# Side-chain replacements in a minibinder against a Tremellales galactose-binding domain-like protein

A loop phenylalanine, set just after two consecutive glycines, distinguished the site studied on the galactose-binding domain-like protein from Tremellales. All structures and binding outcomes were computed, and none was measured.

Target sequence, possibly one domain of the protein: MQQSLRNVLPPRTKVSLSGASSSSLRKSLIDSQNETPWTAPSLPASIHLRFSEPTDSATHIALTFQGGFVGTKASLYLASRGQDGRQADQPGLELGGKIYPEDKNKRQIFQIPYLSTTNNTTSLTELKIEFETSSDQYGRITLYSVELLG

Starting 93-residue minibinder: EEEEYDAEIPPMTPEMIKEAEKVKKVVFARHPKARELFDRAAETGSRSDYDEAVDELEKAAKKDPSGYSRKKLTRYAGQYWWLQRYLRRKARQ

Modelled complex:
Amino acid sequence: MQQSLRNVLPPRTKVSLSGASSSSLRKSLIDSQNETPWTAPSLPASIHLRFSEPTDSATHIALTFQGGFVGTKASLYLASRGQDGRQADQPGLELGGKIYPEDKNKRQIFQIPYLSTTNNTTSLTELKIEFETSSDQYGRITLYSVELLG
Amino acid sequence: EEEEYDAEIPPMTPEMIKEAEKVKKVVFARHPKARELFDRAAETGSRSDYDEAVDELEKAAKKDPSGYSRKKLTRYAGQYWWLQRYLRRKARQ
Repeated sequence: MQQSLRNVLPPRTKVSLSGASSSSLRKSLIDSQNETPWTAPSLPASIHLRFSEPTDSATHIALTFQGGFVGTKASLYLASRGQDGRQADQPGLELGGKIYPEDKNKRQIFQIPYLSTTNNTTSLTELKIEFETSSDQYGRITLYSVELLG
Repeated sequence: EEEEYDAEIPPMTPEMIKEAEKVKKVVFARHPKARELFDRAAETGSRSDYDEAVDELEKAAKKDPSGYSRKKLTRYAGQYWWLQRYLRRKARQ
């Protein structure tokens, strides 16, 4: 029994990578139909999404790696807007859990652990994914897309 | 600014190249159809071509009882593709 998950990423989300990258590469990584990969040469490797507006419906992420170059352990960092409408007193990213993608050449969907353990609606402003291990012995990661789902 | 996608494939170290060449010689000599598909995927750089090549390699490996595990084949496929992309990038420079 699968729930219907849809793209809830705000438009014009800004993407930063842990290395040199072109603007077109950064934009392509949040396109679920992307055909061209980001290849990170070493660990740690990260992708940082800064939303143009808060989103409060996110529950999952999807990651699509090239098999053989999968980030097999990743930390998810979240930034949130305060629940009472104030700016958060703790600016910046806080650890929202860890995920463990499998070394497979396919799209993989993960619940965001922090969000799955809270009953409160959380308005996210940023998501950063930091890959700590790779299925490649040289620490390479090849990623086609990141999706924010809810 | 700088490099675009594909042209930004990081340089391989001599050790990476040596290992990938060994994979090419040892693994892909036994799977010529899969090799052809990975060569195409390296030429186009497309996800769809890579997916087709992976499917063929997995199919061929099931028929080879003395072959490598699926996990190793997945890794070898990536090493071969990375080498071919790297070499094509160098050839254009």

Binder helix 4 lay against that phenylalanine, Phe69, and the target's neighbouring Gln66 and Gly67. Helix 3 met target Glu35, Asn105 and Tyr144, while helix 1 faced the target loop bearing Gln137, Tyr138 and Arg140. Each candidate was made from, and compared with, the best design so far, termed the incumbent.

## Helix 1 and the target's Tyr138 loop

The binder replacement Glu19Asp ranked higher than the starting design and was carried forward. Glu19 had hydrogen-bonded to target Gln137 and Tyr138, whereas Asp19 kept only the bond to Tyr138. Aspartate holds the same charge on a shorter, less flexible side chain, which may have suited this gap, although the contacts alone did not explain the gain.

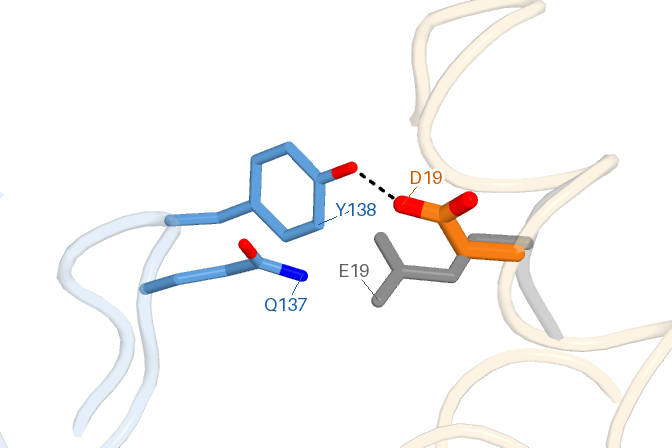
Glu19Asp beside target Gln137 and Tyr138, with the old side chain gray, the new one orange and target residues blue. These views use one predicted model apiece and draw its polar contacts as dashes; the description keeps to bonds found in a majority of the models.

## Helix 3 and the surrounding interface

A candidate combining Arg47Asn in helix 3 with Arg75Asn in helix 4 ranked lower. Arg47 had hydrogen-bonded to target Ser32, Asn34 and Glu35. Asn47 bonded to target Asn105 instead and stayed against Tyr144, while position 75 remained marginal. The binder shifted, and its Ser48 lost its bonds to target Glu35. Those losses may have mattered, but neither replacement was tested alone.

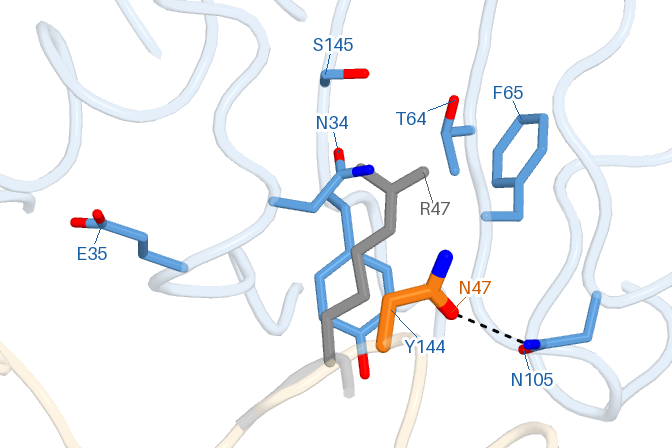
Arg47Asn among target Asn34, Glu35, Thr64, Asn105 and Tyr144.

Together, Glu4Lys in the N-terminal loop and Gly78Pro in helix 4 ranked far lower. Position 4 gave up its contact with target Ser22 and only grazed Thr36. Pro78 pressed against target Gln66 and Phe69, where glycine had scarcely reached Phe69, but the binder moved and its Arg47 lost hydrogen bonds to the target backbone. Proline may have distorted the helix, though the charge reversal could also have contributed.

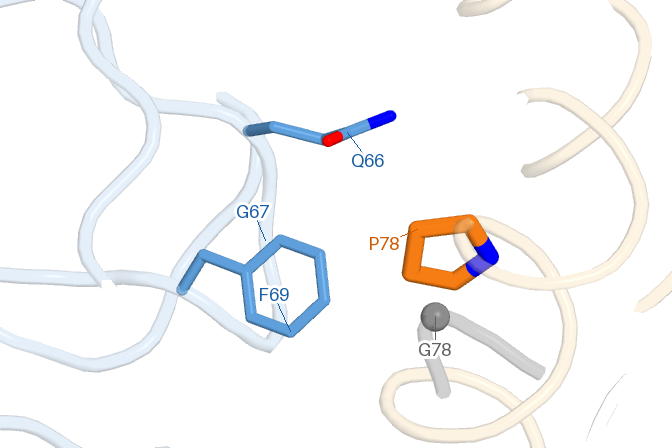
Gly78Pro next to target Gln66, Gly67 and Phe69.

Ser46Lys, in the loop before helix 3, left the ranking essentially unchanged and was not kept. Serine had brushed target Glu35 and Tyr144, and lysine brushed only Glu35. The new positive charge formed no salt bridge with that acid, consistent with a peripheral position.

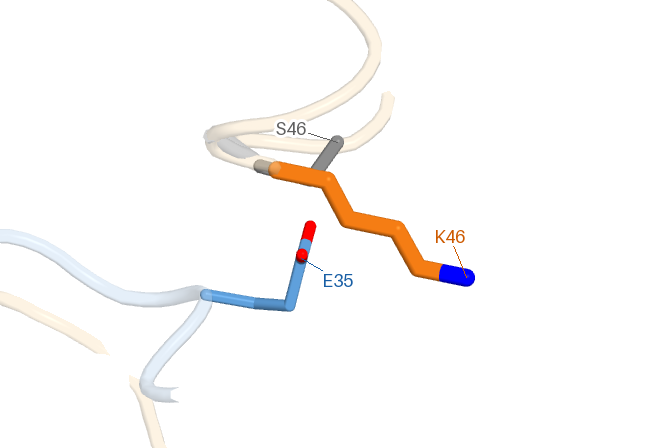
Ser46Lys near target Glu35.

With Pro11Phe in the N-terminal loop and Tyr50Lys in helix 3, the candidate ranked far lower. Pro11 had made only glancing contact with target Pro41, whereas Tyr50 had rested on target Gln66 and Asn105 and hydrogen-bonded to the Gly67 backbone. The candidate could not be placed reliably on the target. Removal of the tyrosine ring was a plausible cause, which this pairing could not isolate.

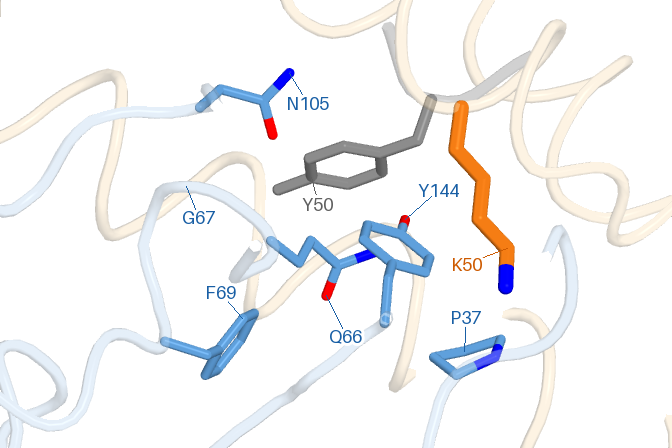
Tyr50Lys laid onto the incumbent's pose, with target Gln66, Gly67, Phe69 and Asn105.

Asp19Asn, in helix 1, ranked far lower than the incumbent. Aspartate had hydrogen-bonded to target Tyr138, and with asparagine no dependable binding mode emerged. Because the two are nearly the same size, and glutamate had also supported a complex, the negative charge was probably important here.

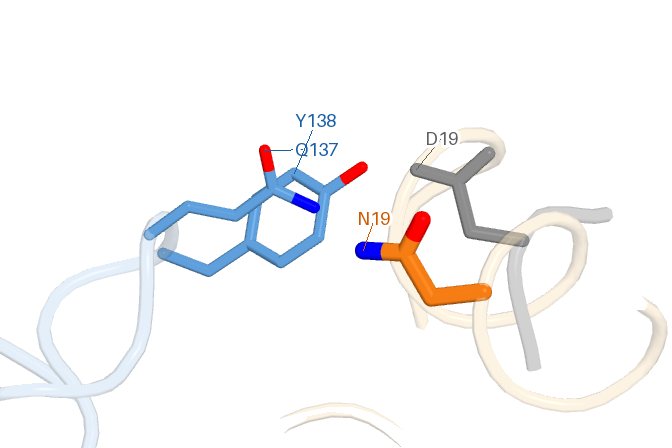
Asp19Asn superposed on the incumbent's pose beside target Gln137 and Tyr138.

Pairing Arg47Gln with Gly78Phe gave a candidate that ranked far lower. Its position on the target was uncertain, so no new contacts could be assigned. Glutamine may have failed to reproduce arginine's bonds to the backbone of target Ser32 and Asn34, or phenylalanine may have been too bulky for the space beside target Phe69.

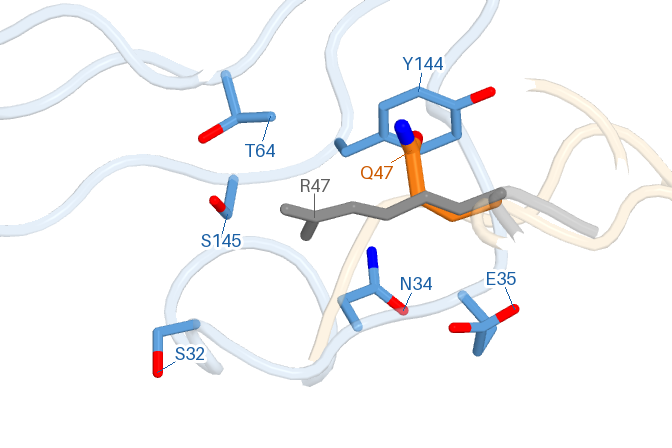
Arg47Gln laid onto the incumbent's pose, with target Ser32, Asn34, Glu35 and Tyr144.

At the same positions, Arg47Phe with Gly78Ala ranked higher, and both entered the incumbent. Phe47 lay against target Asn34, Thr64, Asn105 and Tyr144 and made a backbone-to-backbone hydrogen bond with Asn34. Ala78 contacted target Gln66, Gly68 and Phe69. Binder Pro10, Gln79 and Trp81 also gained packing, while Ser48 and Tyr50 lost their hydrogen bonds to target Glu35 and Gly67, respectively. Broader packing, perhaps aided by alanine's preference for helices, seemed to outweigh the polar losses, but the credit could not be divided between the replacements.

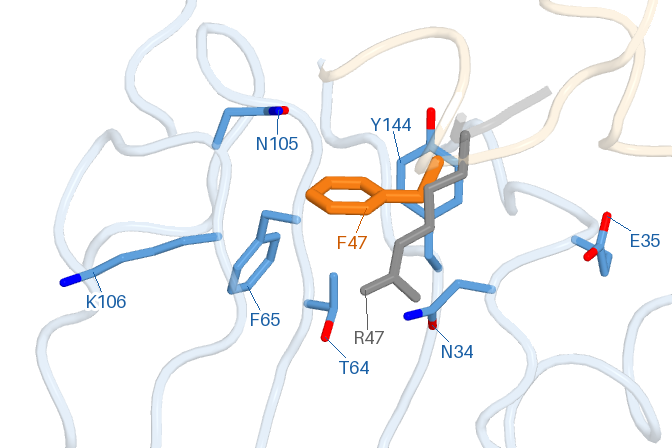
Arg47Phe among target Asn34, Glu35, Thr64, Asn105 and Tyr144.

## The surface around target Gln66

Tyr50Trp ranked about level with the incumbent, which was retained. Tryptophan covered target Gln66 and Asn105 as tyrosine had, and added a hydrogen bond to Asn105. Binder Glu8 gained a bond to target Ser22, but binder Ala78 lost its packing against target Gln66 and Gly68. These changes may have offset one another.

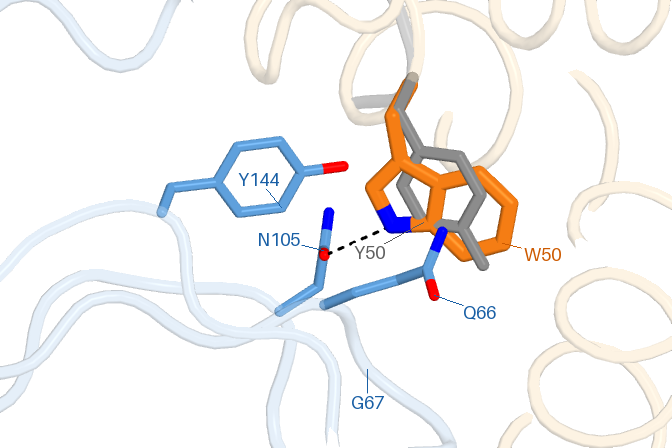
Tyr50Trp with target Gln66, Gly67, Asn105 and Tyr144.

Introduced alone, Tyr50Lys ranked far lower. Where tyrosine had lain across target Gln66 and Asn105, lysine yielded no credible arrangement of the complex. Since tryptophan had been tolerated, this surface appeared to prefer a flat aromatic ring to a flexible, charged chain. Lys50 might therefore also have accounted for the earlier result with Pro11Phe.

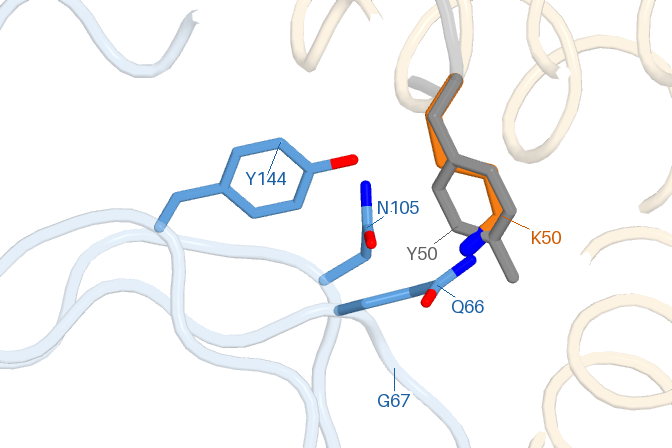
Tyr50Lys with target Gln66, Gly67, Asn105 and Tyr144.

The candidate carrying Tyr5Glu in the N-terminal loop and Trp81Val in helix 4 ranked much the same and was set aside. Tyr5 had touched target Ala20, and Glu5 found no lasting partner. Trp81 had spanned target Pro37, Thr39, Gln66 and Thr142, whereas valine merely skimmed Gln66. The contacts did not explain why so much packing could be shed at so little cost.

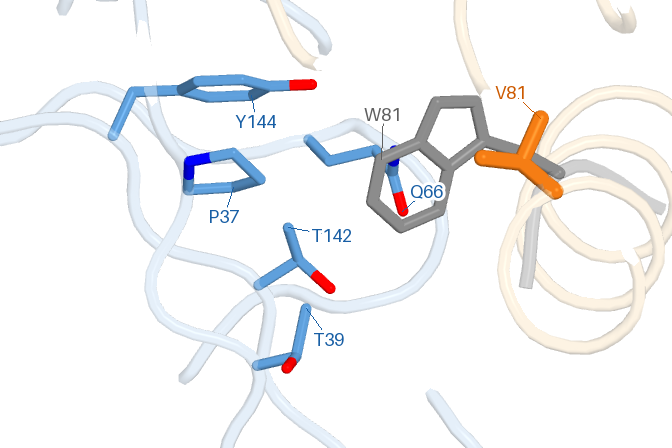
Trp81Val facing target Pro37, Thr39, Gln66 and Thr142.

When Ala78Met was introduced into helix 4, the design ranked far lower. Methionine still met target Gly68 and Phe69 but exchanged Gln66 for Gly67. Although new hydrogen bonds appeared elsewhere, binder Pro10, Thr74 and Gln79 lost their packing against target Thr39, Gly67 and Phe69, respectively. The longer side chain probably disturbed the close seating of the helix, a reading compatible with the earlier phenylalanine candidate.

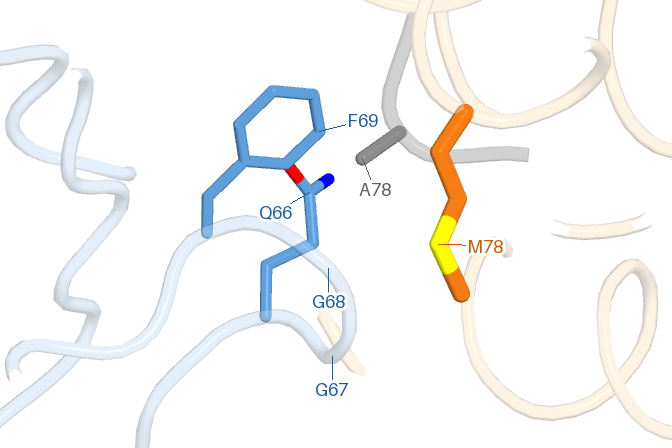
Ala78Met against target Gln66, Gly67, Gly68 and Phe69.

## The target loops bearing Arg140 and Gly67

Met12Trp, in the loop preceding helix 1, ranked far lower. Both side chains made only slight contact with target Arg140, and elsewhere binder Ala78 lost its packing against target Gly68. Such small differences left the size of the drop unexplained.

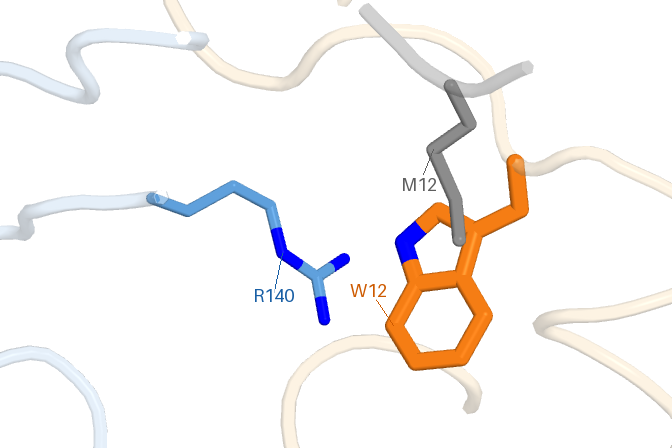
Met12Trp near target Arg140.

The helix 1 replacement Met16Glu ranked higher and was adopted. Glutamate preserved methionine's packing against target Tyr138 and Arg140 and added a salt bridge to Arg140. The gain plausibly came from pairing opposite charges while keeping enough side-chain length to lie along the loop.

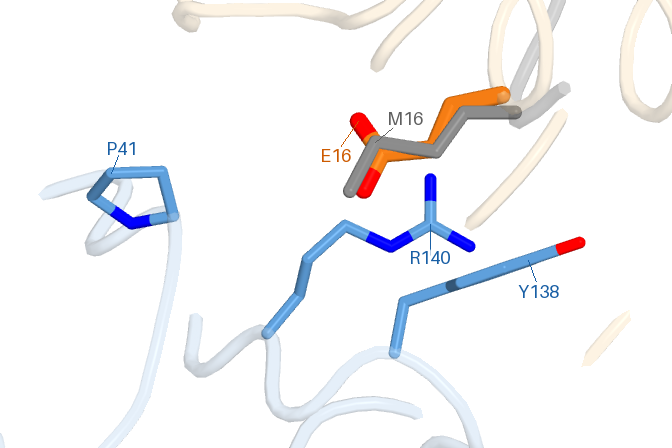
Met16Glu with target Pro41, Tyr138 and Arg140.

With Thr74Val in helix 4, the candidate ranked lower, so threonine stayed. Thr74 had rested on target Gly67, but valine held no consistent contact. A hydrogen bond from binder Tyr50 to the target's Gly67 backbone and a salt bridge from binder Arg75 to target Asp103 did not compensate. As threonine and valine are similar in shape, the hydroxyl may have suited this polar stretch of backbone, although no hydrogen bond from it was identified.

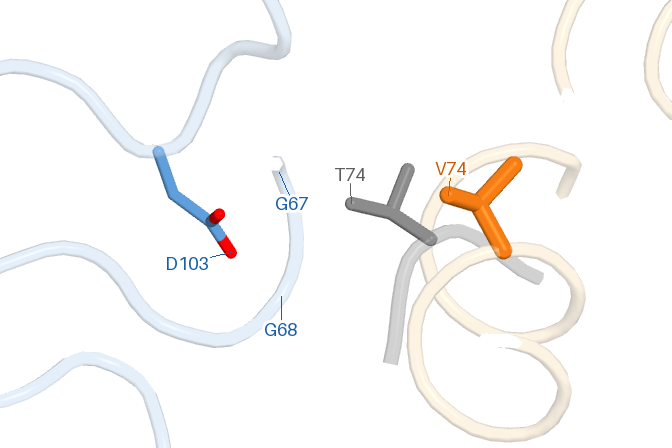
Thr74Val beside target Gly67, Gly68 and Asp103.

## The interface as a whole

The best design carried Met16Glu, Glu19Asp, Arg47Phe and Gly78Ala. It ranked far higher than the starting design, and its interface was predicted with confidence.

Final sequence: EEEEYDAEIPPMTPEEIKDAEKVKKVVFARHPKARELFDRAAETGSFSDYDEAVDELEKAAKKDPSGYSRKKLTRYAAQYWWLQRYLRRKARQ

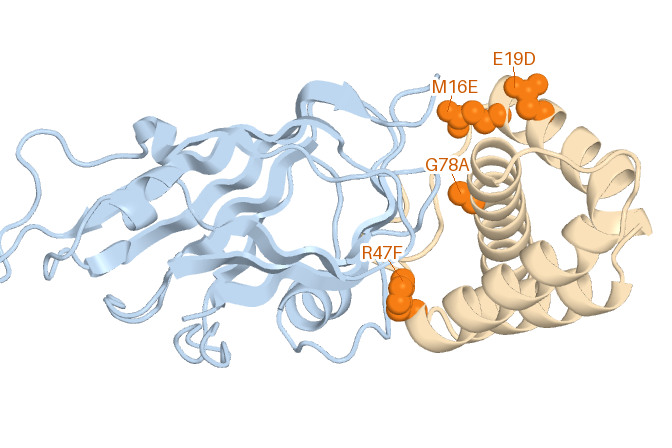
The final complex, with the target pale blue, the binder pale orange and the side chains that differ from the start as orange spheres.

On helix 1, the predictions favoured acidic side chains: glutamate at binder position 16 to pair with target Arg140, and aspartate at 19 to hydrogen-bond to target Tyr138. On helix 3, they favoured tyrosine or tryptophan at 50, across target Gln66 and Asn105. Phenylalanine at 47, against target Thr64 and Tyr144, was favoured jointly with alanine at 78, which sat close to the target's Gln66–Phe69 loop. Threonine was preferred to valine at 74, beside target Gly67.

Binder Asp51 hydrogen-bonded to target Asn105, and binder Trp82 lay against target Thr39, Ala40, Phe69 and Arg140, but neither was varied, so their importance remained untested. Binder Trp81 appeared replaceable despite its broad contact, at least alongside Tyr5Glu.

The predictions disfavoured a neutral amide at binder position 19, lysine at 50, tryptophan at 12 and methionine at 78. Proline and phenylalanine at 78, and asparagine and glutamine at 47, were also suspect, though each was seen only together with another replacement.